The target is an aspartyl-phosphate phosphatase of the Spo0E family, from Paenibacillus. Its site is almost entirely helical, with a hydrophobic middle bordered by charged side chains.

Target sequence: MENLNAPKDIHNLNAPEDIHNQIQALLVDLEELRSQMEKLGSELGMLSEEVLEVSQRLDVKINEYILLTKQLKDIKNRLPK

The starting binder is an antibody Fv: VH: EVKLLESGPGLVQPSQTLSLTCTVSGFSLTSYGVSWVRQPPGKGLEWIAAIDYGGNTEYNSALKSRLSINRDTSKSQVFLKMNSLQTEDTAIYFCTREFIPGMLEYWGPGTMVTVSS VL: DIQMTQSPPSLSASLGDKVTITCQASQDIVGFLAWYQQKPGKAPRQLIRYTGLLLLGTPSRFSGSGSGRDFSFSISNVASEDIASYYCLQEDDLLTFGAGTKLEIK

This is the structural model for those sequences.
Amino acid sequence: MENLNAPKDIHNLNAPEDIHNQIQALLVDLEELRSQMEKLGSELGMLSEEVLEVSQRLDVKINEYILLTKQLKDIKNRLPK
Amino acid sequence: EVKLLESGPGLVQPSQTLSLTCTVSGFSLTSYGVSWVRQPPGKGLEWIAAIDYGGNTEYNSALKSRLSINRDTSKSQVFLKMNSLQTEDTAIYFCTREFIPGMLEYWGPGTMVTVSS
Amino acid sequence: DIQMTQSPPSLSASLGDKVTITCQASQDIVGFLAWYQQKPGKAPRQLIRYTGLLLLGTPSRFSGSGSGRDFSFSISNVASEDIASYYCLQEDDLLTFGAGTKLEIK
């Protein structure tokens, strides 16, 4: 079991109620997964099982980002101007 | 290695149609989108059009009536067409790889288009 | 469409200064704003996205802040390699660049 008192993920210490922090965390995750996919592709080939697995995880994160940004735009559009 | 390269006519006359090609390598157009950005000499950047990895298109609203963006994924090419050219369309035209909207990472060297009588 | 008002259009700084560039959107863009650097004769490079998130390779002396309609970009400890034009880009609805800020070292 990981040490619960260690800052194993400083984004969780600032994570939050604040939707801006959620967007930033998703963008960090997207960049990490994309960087991983590109590294594996250069090492093992773009058709490898390892690249496919990371690509599927990347697609999931892209969908999460799209949904979160859509929710933000829906909330923004309901507020008085 | 990710590369993008623009090609086009260089010099065109007013009222003619501009046709530009962005040829890409090191990635698939089914995995990433492409945006076009132009820059008049000595001036700022202007986004003009995009086509995403799914083939969906978006256009700068002020230019939309004159623009068409298409692609051929099997040839790794993206095409930009702009009708009714005017001298203010003189600019360097860049194509750039787009991961998510606004994330413009890899850029071509740009191609100069001069619109002059 | 969303208009972006970037200021100043140019600025001159001494080495080691802190400089600040601002962008104002014509409507609330939440935090969907990026900052690009373009050195003379080169293609632009993204430095910051989503207001203040530094991309890999962006020196920590660069920073961004703001929300809603009002955004700032700062360079602390300006260096000679920072001679460039800087552009904000709104990413909320289509894409709109600010007019740019040319930074020179005096």

Residues are numbered sequentially along each chain, not by an antibody scheme. However plausible they look, all structures and binding effects here are predictions, not measurements. Each mutant is built on the best design so far, called the parent.

## Mutant 1

Heavy-chain E105S is combined with light-chain D28Q/Y50S. In the parent, E105 forms a salt bridge with target R34, D28 contacts target K76, and Y50 hydrogen-bonds to target H20 while lying against I23, Q24 and L27.

Predicted binding is reduced. No reliable pose emerges, so the loss cannot be traced to any one contact.

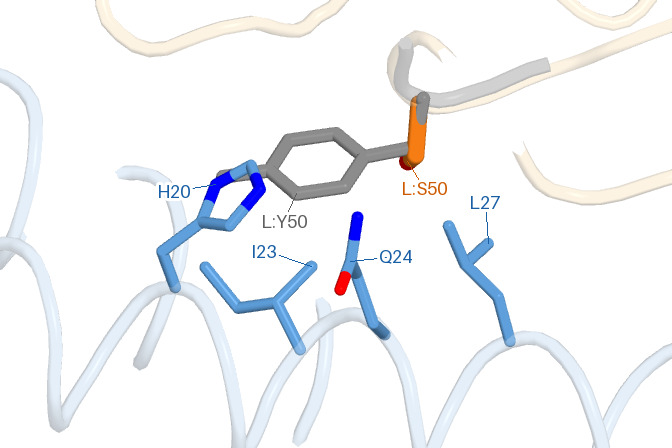
Light-chain Y50S near target H20, I23, Q24 and L27, with the old side chain gray, the new one orange and target residues blue. Here and below, any dashes link polar atoms that lie close in one sampled model; the discussion ignores those that don't recur across predictions.

## Mutant 2

Heavy-chain F99Y/E105S comes with light-chain L53I. F99, in CDR-H3, rests on target L30, R34, L58 and I62, E105 pairs with R34, and L53 covers target L27 and V28.

Predicted binding is essentially unchanged. Y99 keeps all but L30, the salt bridge disappears, and I53 shifts to target Q24. New contacts from light-chain L55 and L56 to target E31 may compensate.

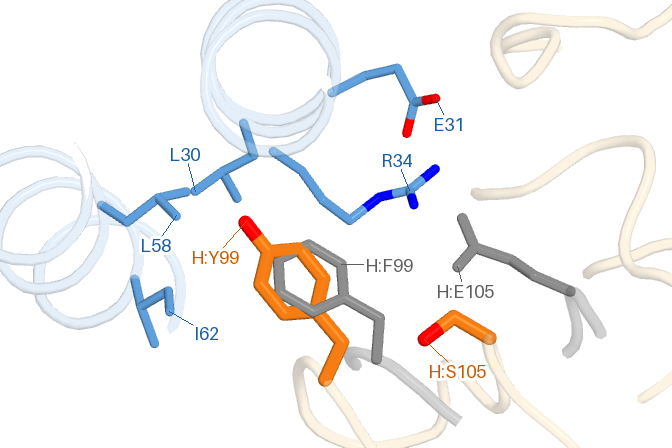
Heavy-chain F99Y/E105S with target L30, E31, R34, L58 and I62.

## Mutant 3

Heavy-chain Y32T/F99N replaces two rings that lean on target R34, while light-chain R49G removes a framework side chain grazing target L27.

The mutant scores level with the parent. Of the new residues, only N99 holds a steady contact, with R34, and light-chain L55 gains target E31. Neither ring appears essential here.

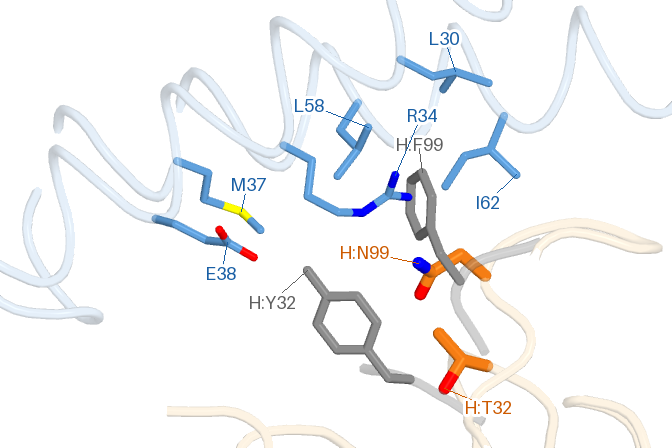
Heavy-chain Y32T/F99N with target L30, R34, M37, E38, L58 and I62.

## Mutant 4

Heavy-chain E105T and light-chain Y50T put threonine in place of the partners of target R34 and H20, respectively.

This pair scores below the parent and cannot be placed with confidence. Since mutant 2 tolerates losing the salt bridge, the tyrosine is the likelier cause, though it is not tested alone.

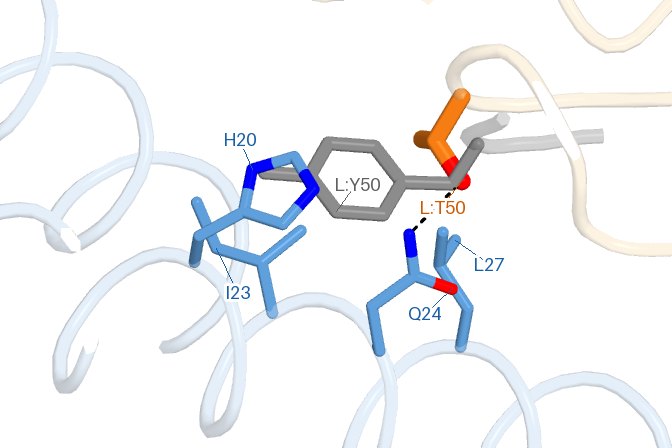
Light-chain Y50T with target H20, I23, Q24 and L27.

## Mutant 5

Light-chain Y50T now accompanies heavy-chain E105Q, which keeps the size of the glutamate facing target R34 but removes its charge.

Again predicted binding is reduced, and the pose is uncertain. A longer neutral side chain offers no rescue, which fits a cost from the shared Y50T without excluding one from the lost charge.

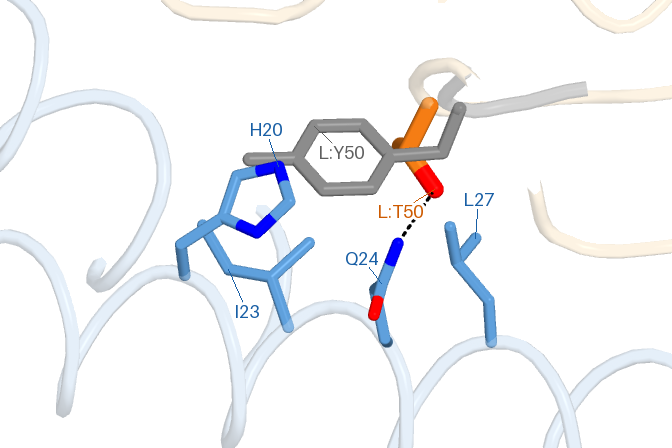
Target H20, I23, Q24 and L27 around light-chain Y50T.

## Mutant 6

Heavy-chain I100V joins light-chain Y50P/L53A. I100 touches target Y65, while Y50 and L53 line the target helix from H20 to V28.

Predicted binding is greatly reduced. There is no dependable structure to inspect, but shrinking three side chains together plausibly removes too much nonpolar contact.

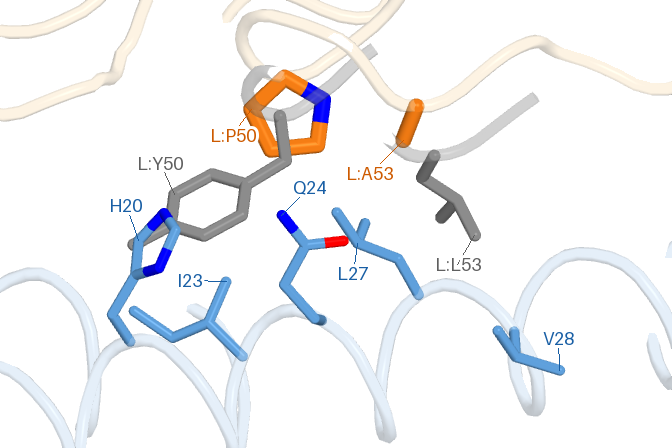
Light-chain Y50P/L53A with target H20, I23, Q24, L27 and V28.

## Mutant 7

The mutations are light-chain G31P/F32L/Y50P. G31 skims target H20, F32 sits against target T69 and L72, and Y50 makes its hydrogen bond to H20.

The result is about even with the parent. P50 only brushes target Y65 and L32 retains T69, but P31 now lies against H20 and light-chain V30 reaches target K73. These gains may offset the missing tyrosine, which is evidently replaceable in some settings.

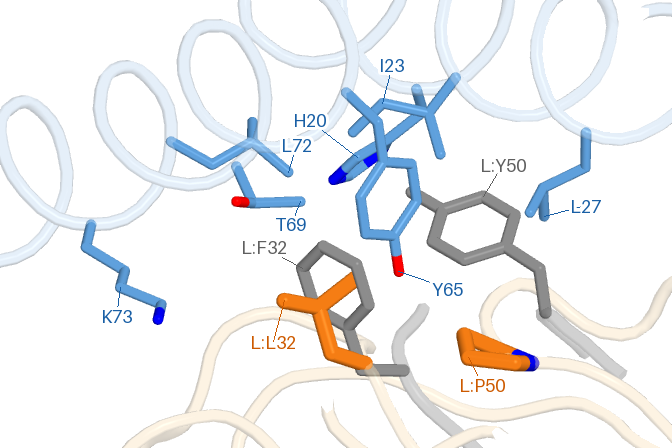
Light-chain F32L/Y50P with target H20, I23, L27, Y65, T69, L72 and K73.

## Mutant 8

Heavy-chain F99Q alters the ring on target L30, R34, L58 and I62, and light-chain L53M alters the leucine on target L27 and V28.

Predicted binding hardly moves. Q99 keeps only I62, M53 preserves the leucine's contacts, and light-chain L56 adds a backbone hydrogen bond to target E31. Position 99 again seems to accept a neutral polar residue.

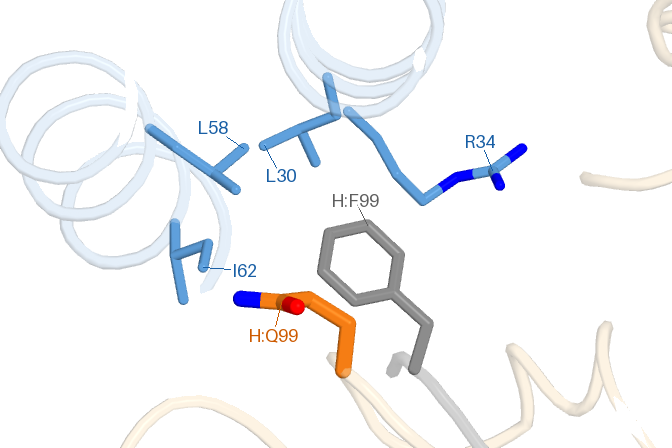
Heavy-chain F99Q with target L30, R34, L58 and I62.

## Mutant 9

Heavy-chain E105W is paired with light-chain F32Y. The glutamate bridges to target R34, and the phenylalanine meets target T69 and L72.

The mutant scores far below the parent, with no trustworthy pose. A bulky tryptophan or an added hydroxyl could crowd the interface, but the two effects cannot be separated.

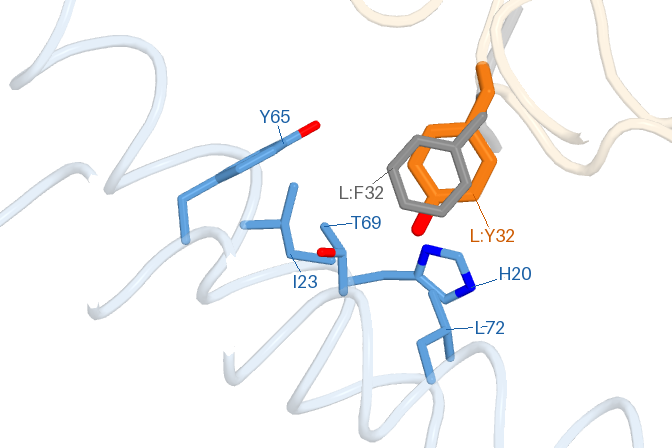
Light-chain F32Y with target H20, I23, Y65, T69 and L72.

## Mutant 10

Heavy-chain E105D shortens the acid paired with target R34. Light-chain Q27D changes a residue in marginal contact with target K76.

Predicted binding is improved, and this becomes the parent. D105 keeps the salt bridge and also nestles against R34, despite nearby acidic target E38, while D27 has no lasting contact. Light-chain L56 gains a backbone hydrogen bond to target E31, and heavy-chain F99 leaves target I62. A snugger fit at R34 may explain the gain, although D27 could add long-range attraction to the target's lysines.

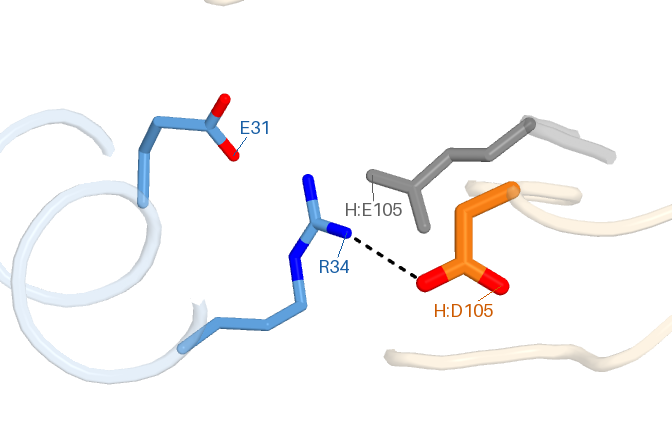
Heavy-chain E105D with target E31 and R34.

## Mutant 11

Heavy-chain I100F comes with light-chain L55I. In this parent I100 sits among target L30, I62 and Y65, whereas L55 just grazes target E31 and R34.

Predicted binding drops sharply. F100 holds only I62, and I55 remains peripheral. The likely reason is that a rigid ring fits poorly where a branched aliphatic side chain sat.

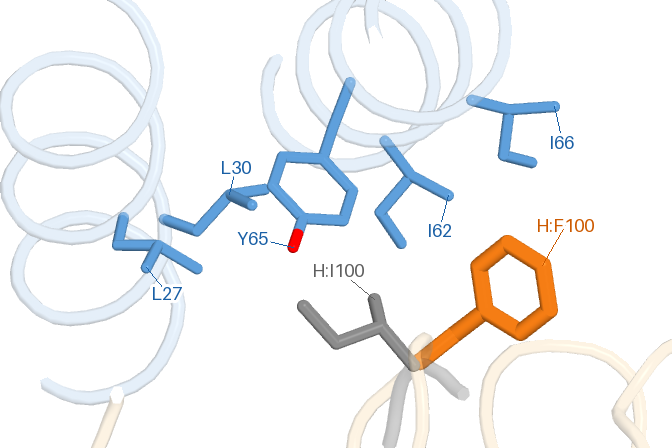
Heavy-chain I100F with target L27, L30, I62, Y65 and I66.

## Mutant 12

In heavy-chain Y53R/F99I, the outgoing tyrosine of CDR-H2 lightly touches target N63 and I66, and the phenylalanine contacts target L30, R34 and L58.

This mutant scores above the parent and replaces it. R53 forms a salt bridge with target D59, hydrogen-bonds to N63 and lies along I62, while I99 contacts only I62. Packing also shifts around heavy-chain Y32 and CDR-L1. Arginine's reach and complementary charge probably help, though neither mutation is isolated.

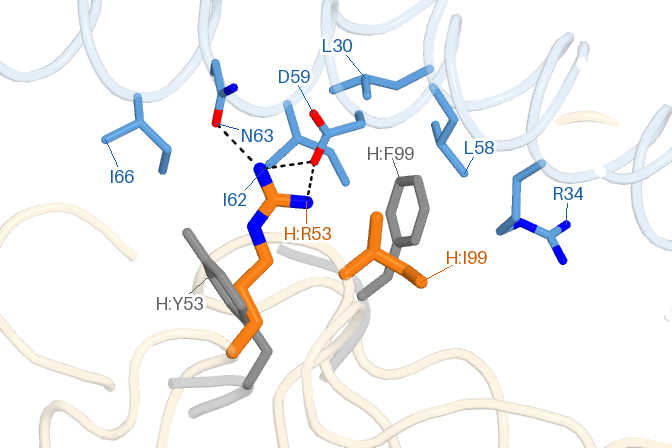
Heavy-chain Y53R/F99I with target L30, R34, L58, D59, I62, N63 and I66.

## Mutant 13

Heavy-chain I99F restores the ring in place of an isoleucine touching target I62. Light-chain G31R/E91D changes two residues without stable target contacts.

Predicted binding is improved, and all three mutations are carried forward. F99 regains target L30, R34 and L58. R31 forms a salt bridge with target E17 and rests on H20, and D91 makes a backbone hydrogen bond to target K73. Among other shifts, heavy-chain P101 and M103 pick up target Y65 and R34, respectively. The new charge pair is a plausible contributor, alongside this repacking.

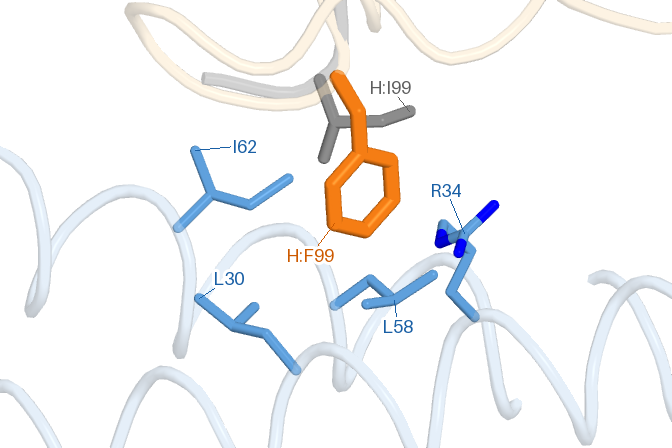
Heavy-chain I99F with target L30, R34, L58 and I62.

## Mutant 14

Light-chain R31N/L53S replaces the arginine at target E17 and H20 and the leucine on target Q24 and L27.

The mutant scores about the same as the parent, which is retained. N31 and S53 make only glancing contacts with H20 and L27, respectively. The contacts do not explain this tolerance, which cautions against crediting the previous gain to R31 alone.

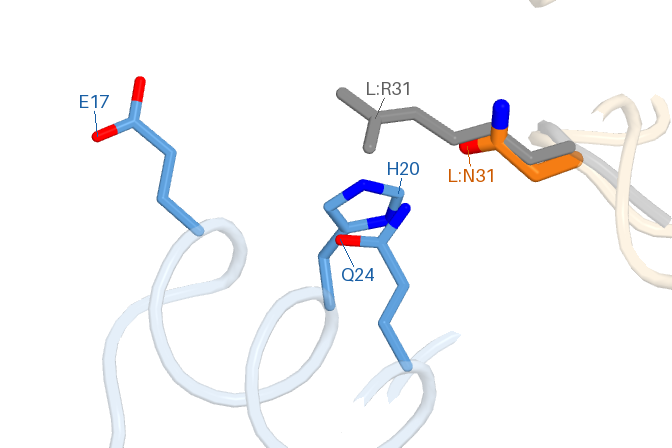
Light-chain R31N with target E17, H20 and Q24.

## Mutant 15

Heavy-chain F99D/P101L changes the ring on target L30, R34 and L58 and the proline against target Y65 and I66.

Predicted binding is strongly reduced, and the pose is unresolved. Burying a carboxylate near leucines may be costly, and losing proline may reshape CDR-H3.

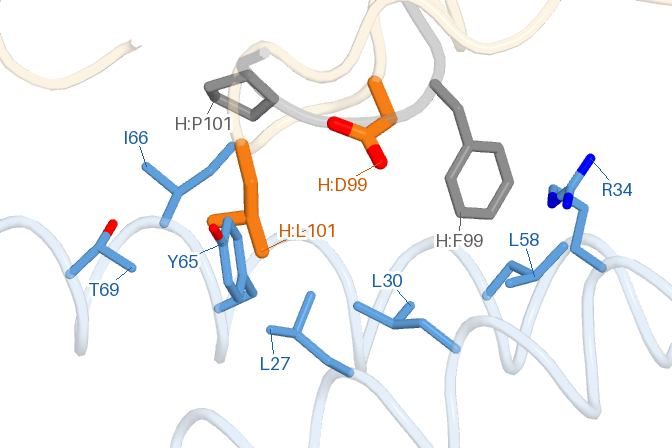
Heavy-chain F99D/P101L laid onto the parent's pose, with target L30, R34, L58, Y65 and I66.

## Mutant 16

Heavy-chain I100V trims the side chain among target L30, I62 and Y65. Light-chain T51A affects a residue with no persistent target contact.

Predicted binding is effectively unchanged, so the parent stays. V100 keeps I62 and Y65, A51 remains unengaged, and heavy-chain M103 loses target R34. Valine seems an adequate substitute, suggesting that mutant 6 suffers from its other mutations or their combination.

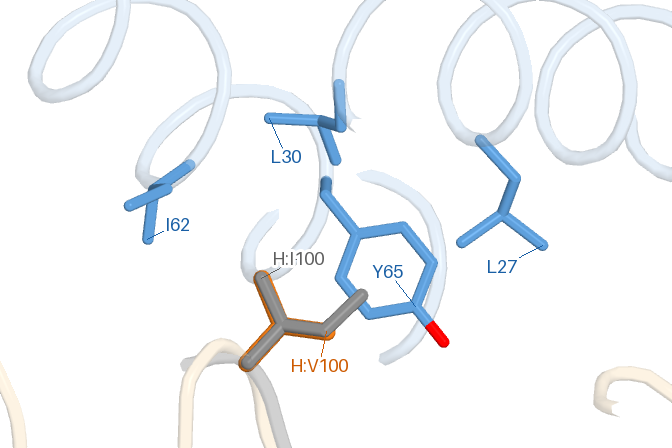
Heavy-chain I100V with target L27, L30, I62 and Y65.

## Mutant 17

Heavy-chain I100D/M103P replaces that same isoleucine and the methionine lying against target R34.

The mutant scores far below the parent. D100 scarcely reaches target Y65 and I66, P103 has no steady contact, and heavy-chain R53 loses target D59 and I62. A charge in the hydrophobic patch, a proline constraining the loop, or both probably disturb the wider interface.

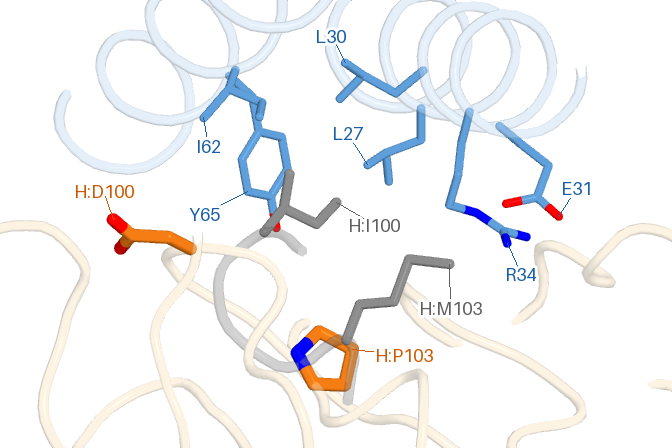
Heavy-chain I100D/M103P with target L27, L30, E31, R34, I62 and Y65.

## The resulting design

The best design is mutant 13, which scores far above the start and has a confidently modelled interface. It carries heavy-chain Y53R/E105D and light-chain Q27D/G31R/E91D.

Final sequence: VH: EVKLLESGPGLVQPSQTLSLTCTVSGFSLTSYGVSWVRQPPGKGLEWIAAIDRGGNTEYNSALKSRLSINRDTSKSQVFLKMNSLQTEDTAIYFCTREFIPGMLDYWGPGTMVTVSS VL: DIQMTQSPPSLSASLGDKVTITCQASDDIVRFLAWYQQKPGKAPRQLIRYTGLLLLGTPSRFSGSGSGRDFSFSISNVASEDIASYYCLQDDDLLTFGAGTKLEIK

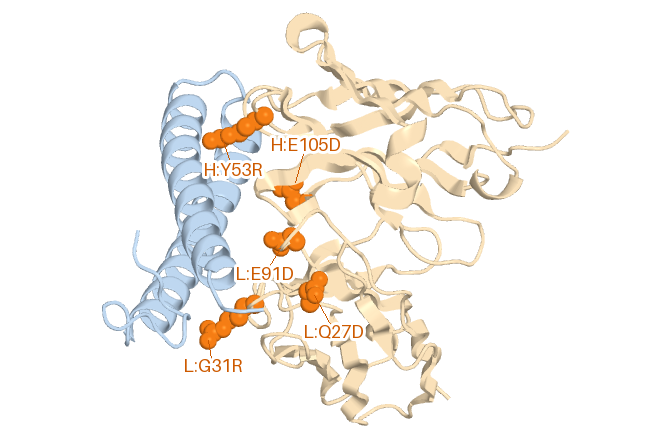
The final complex, with the target pale blue, the binder pale orange and side chains that differ from the start as orange spheres.

At the centre, the predictions favor a nonpolar CDR-H3 against target L30, L58, I62, Y65 and I66. Heavy-chain position 100 suits isoleucine or valine, with P101 beside it. Position 99 is phenylalanine in the best design but tolerates several uncharged residues.

Around this patch, they favor complementary charges: heavy-chain arginine 53 for target D59, heavy-chain aspartate 105 for target R34, and light-chain D92, never varied, for target K76. Light-chain R31 pairs with target E17 but appears dispensable. Light-chain Y50 and F32 supply aromatic contacts to target H20 through L27 and T69 through K73, respectively, and most mutants lacking Y50 score lower.

The changes to avoid, each seen only alongside other mutations, are aspartate at heavy-chain 99 or 100, a large ring at heavy-chain 100 or 105, and trimming several packing side chains at once. Heavy-chain P101L and M103P and light-chain F32Y also remain suspect.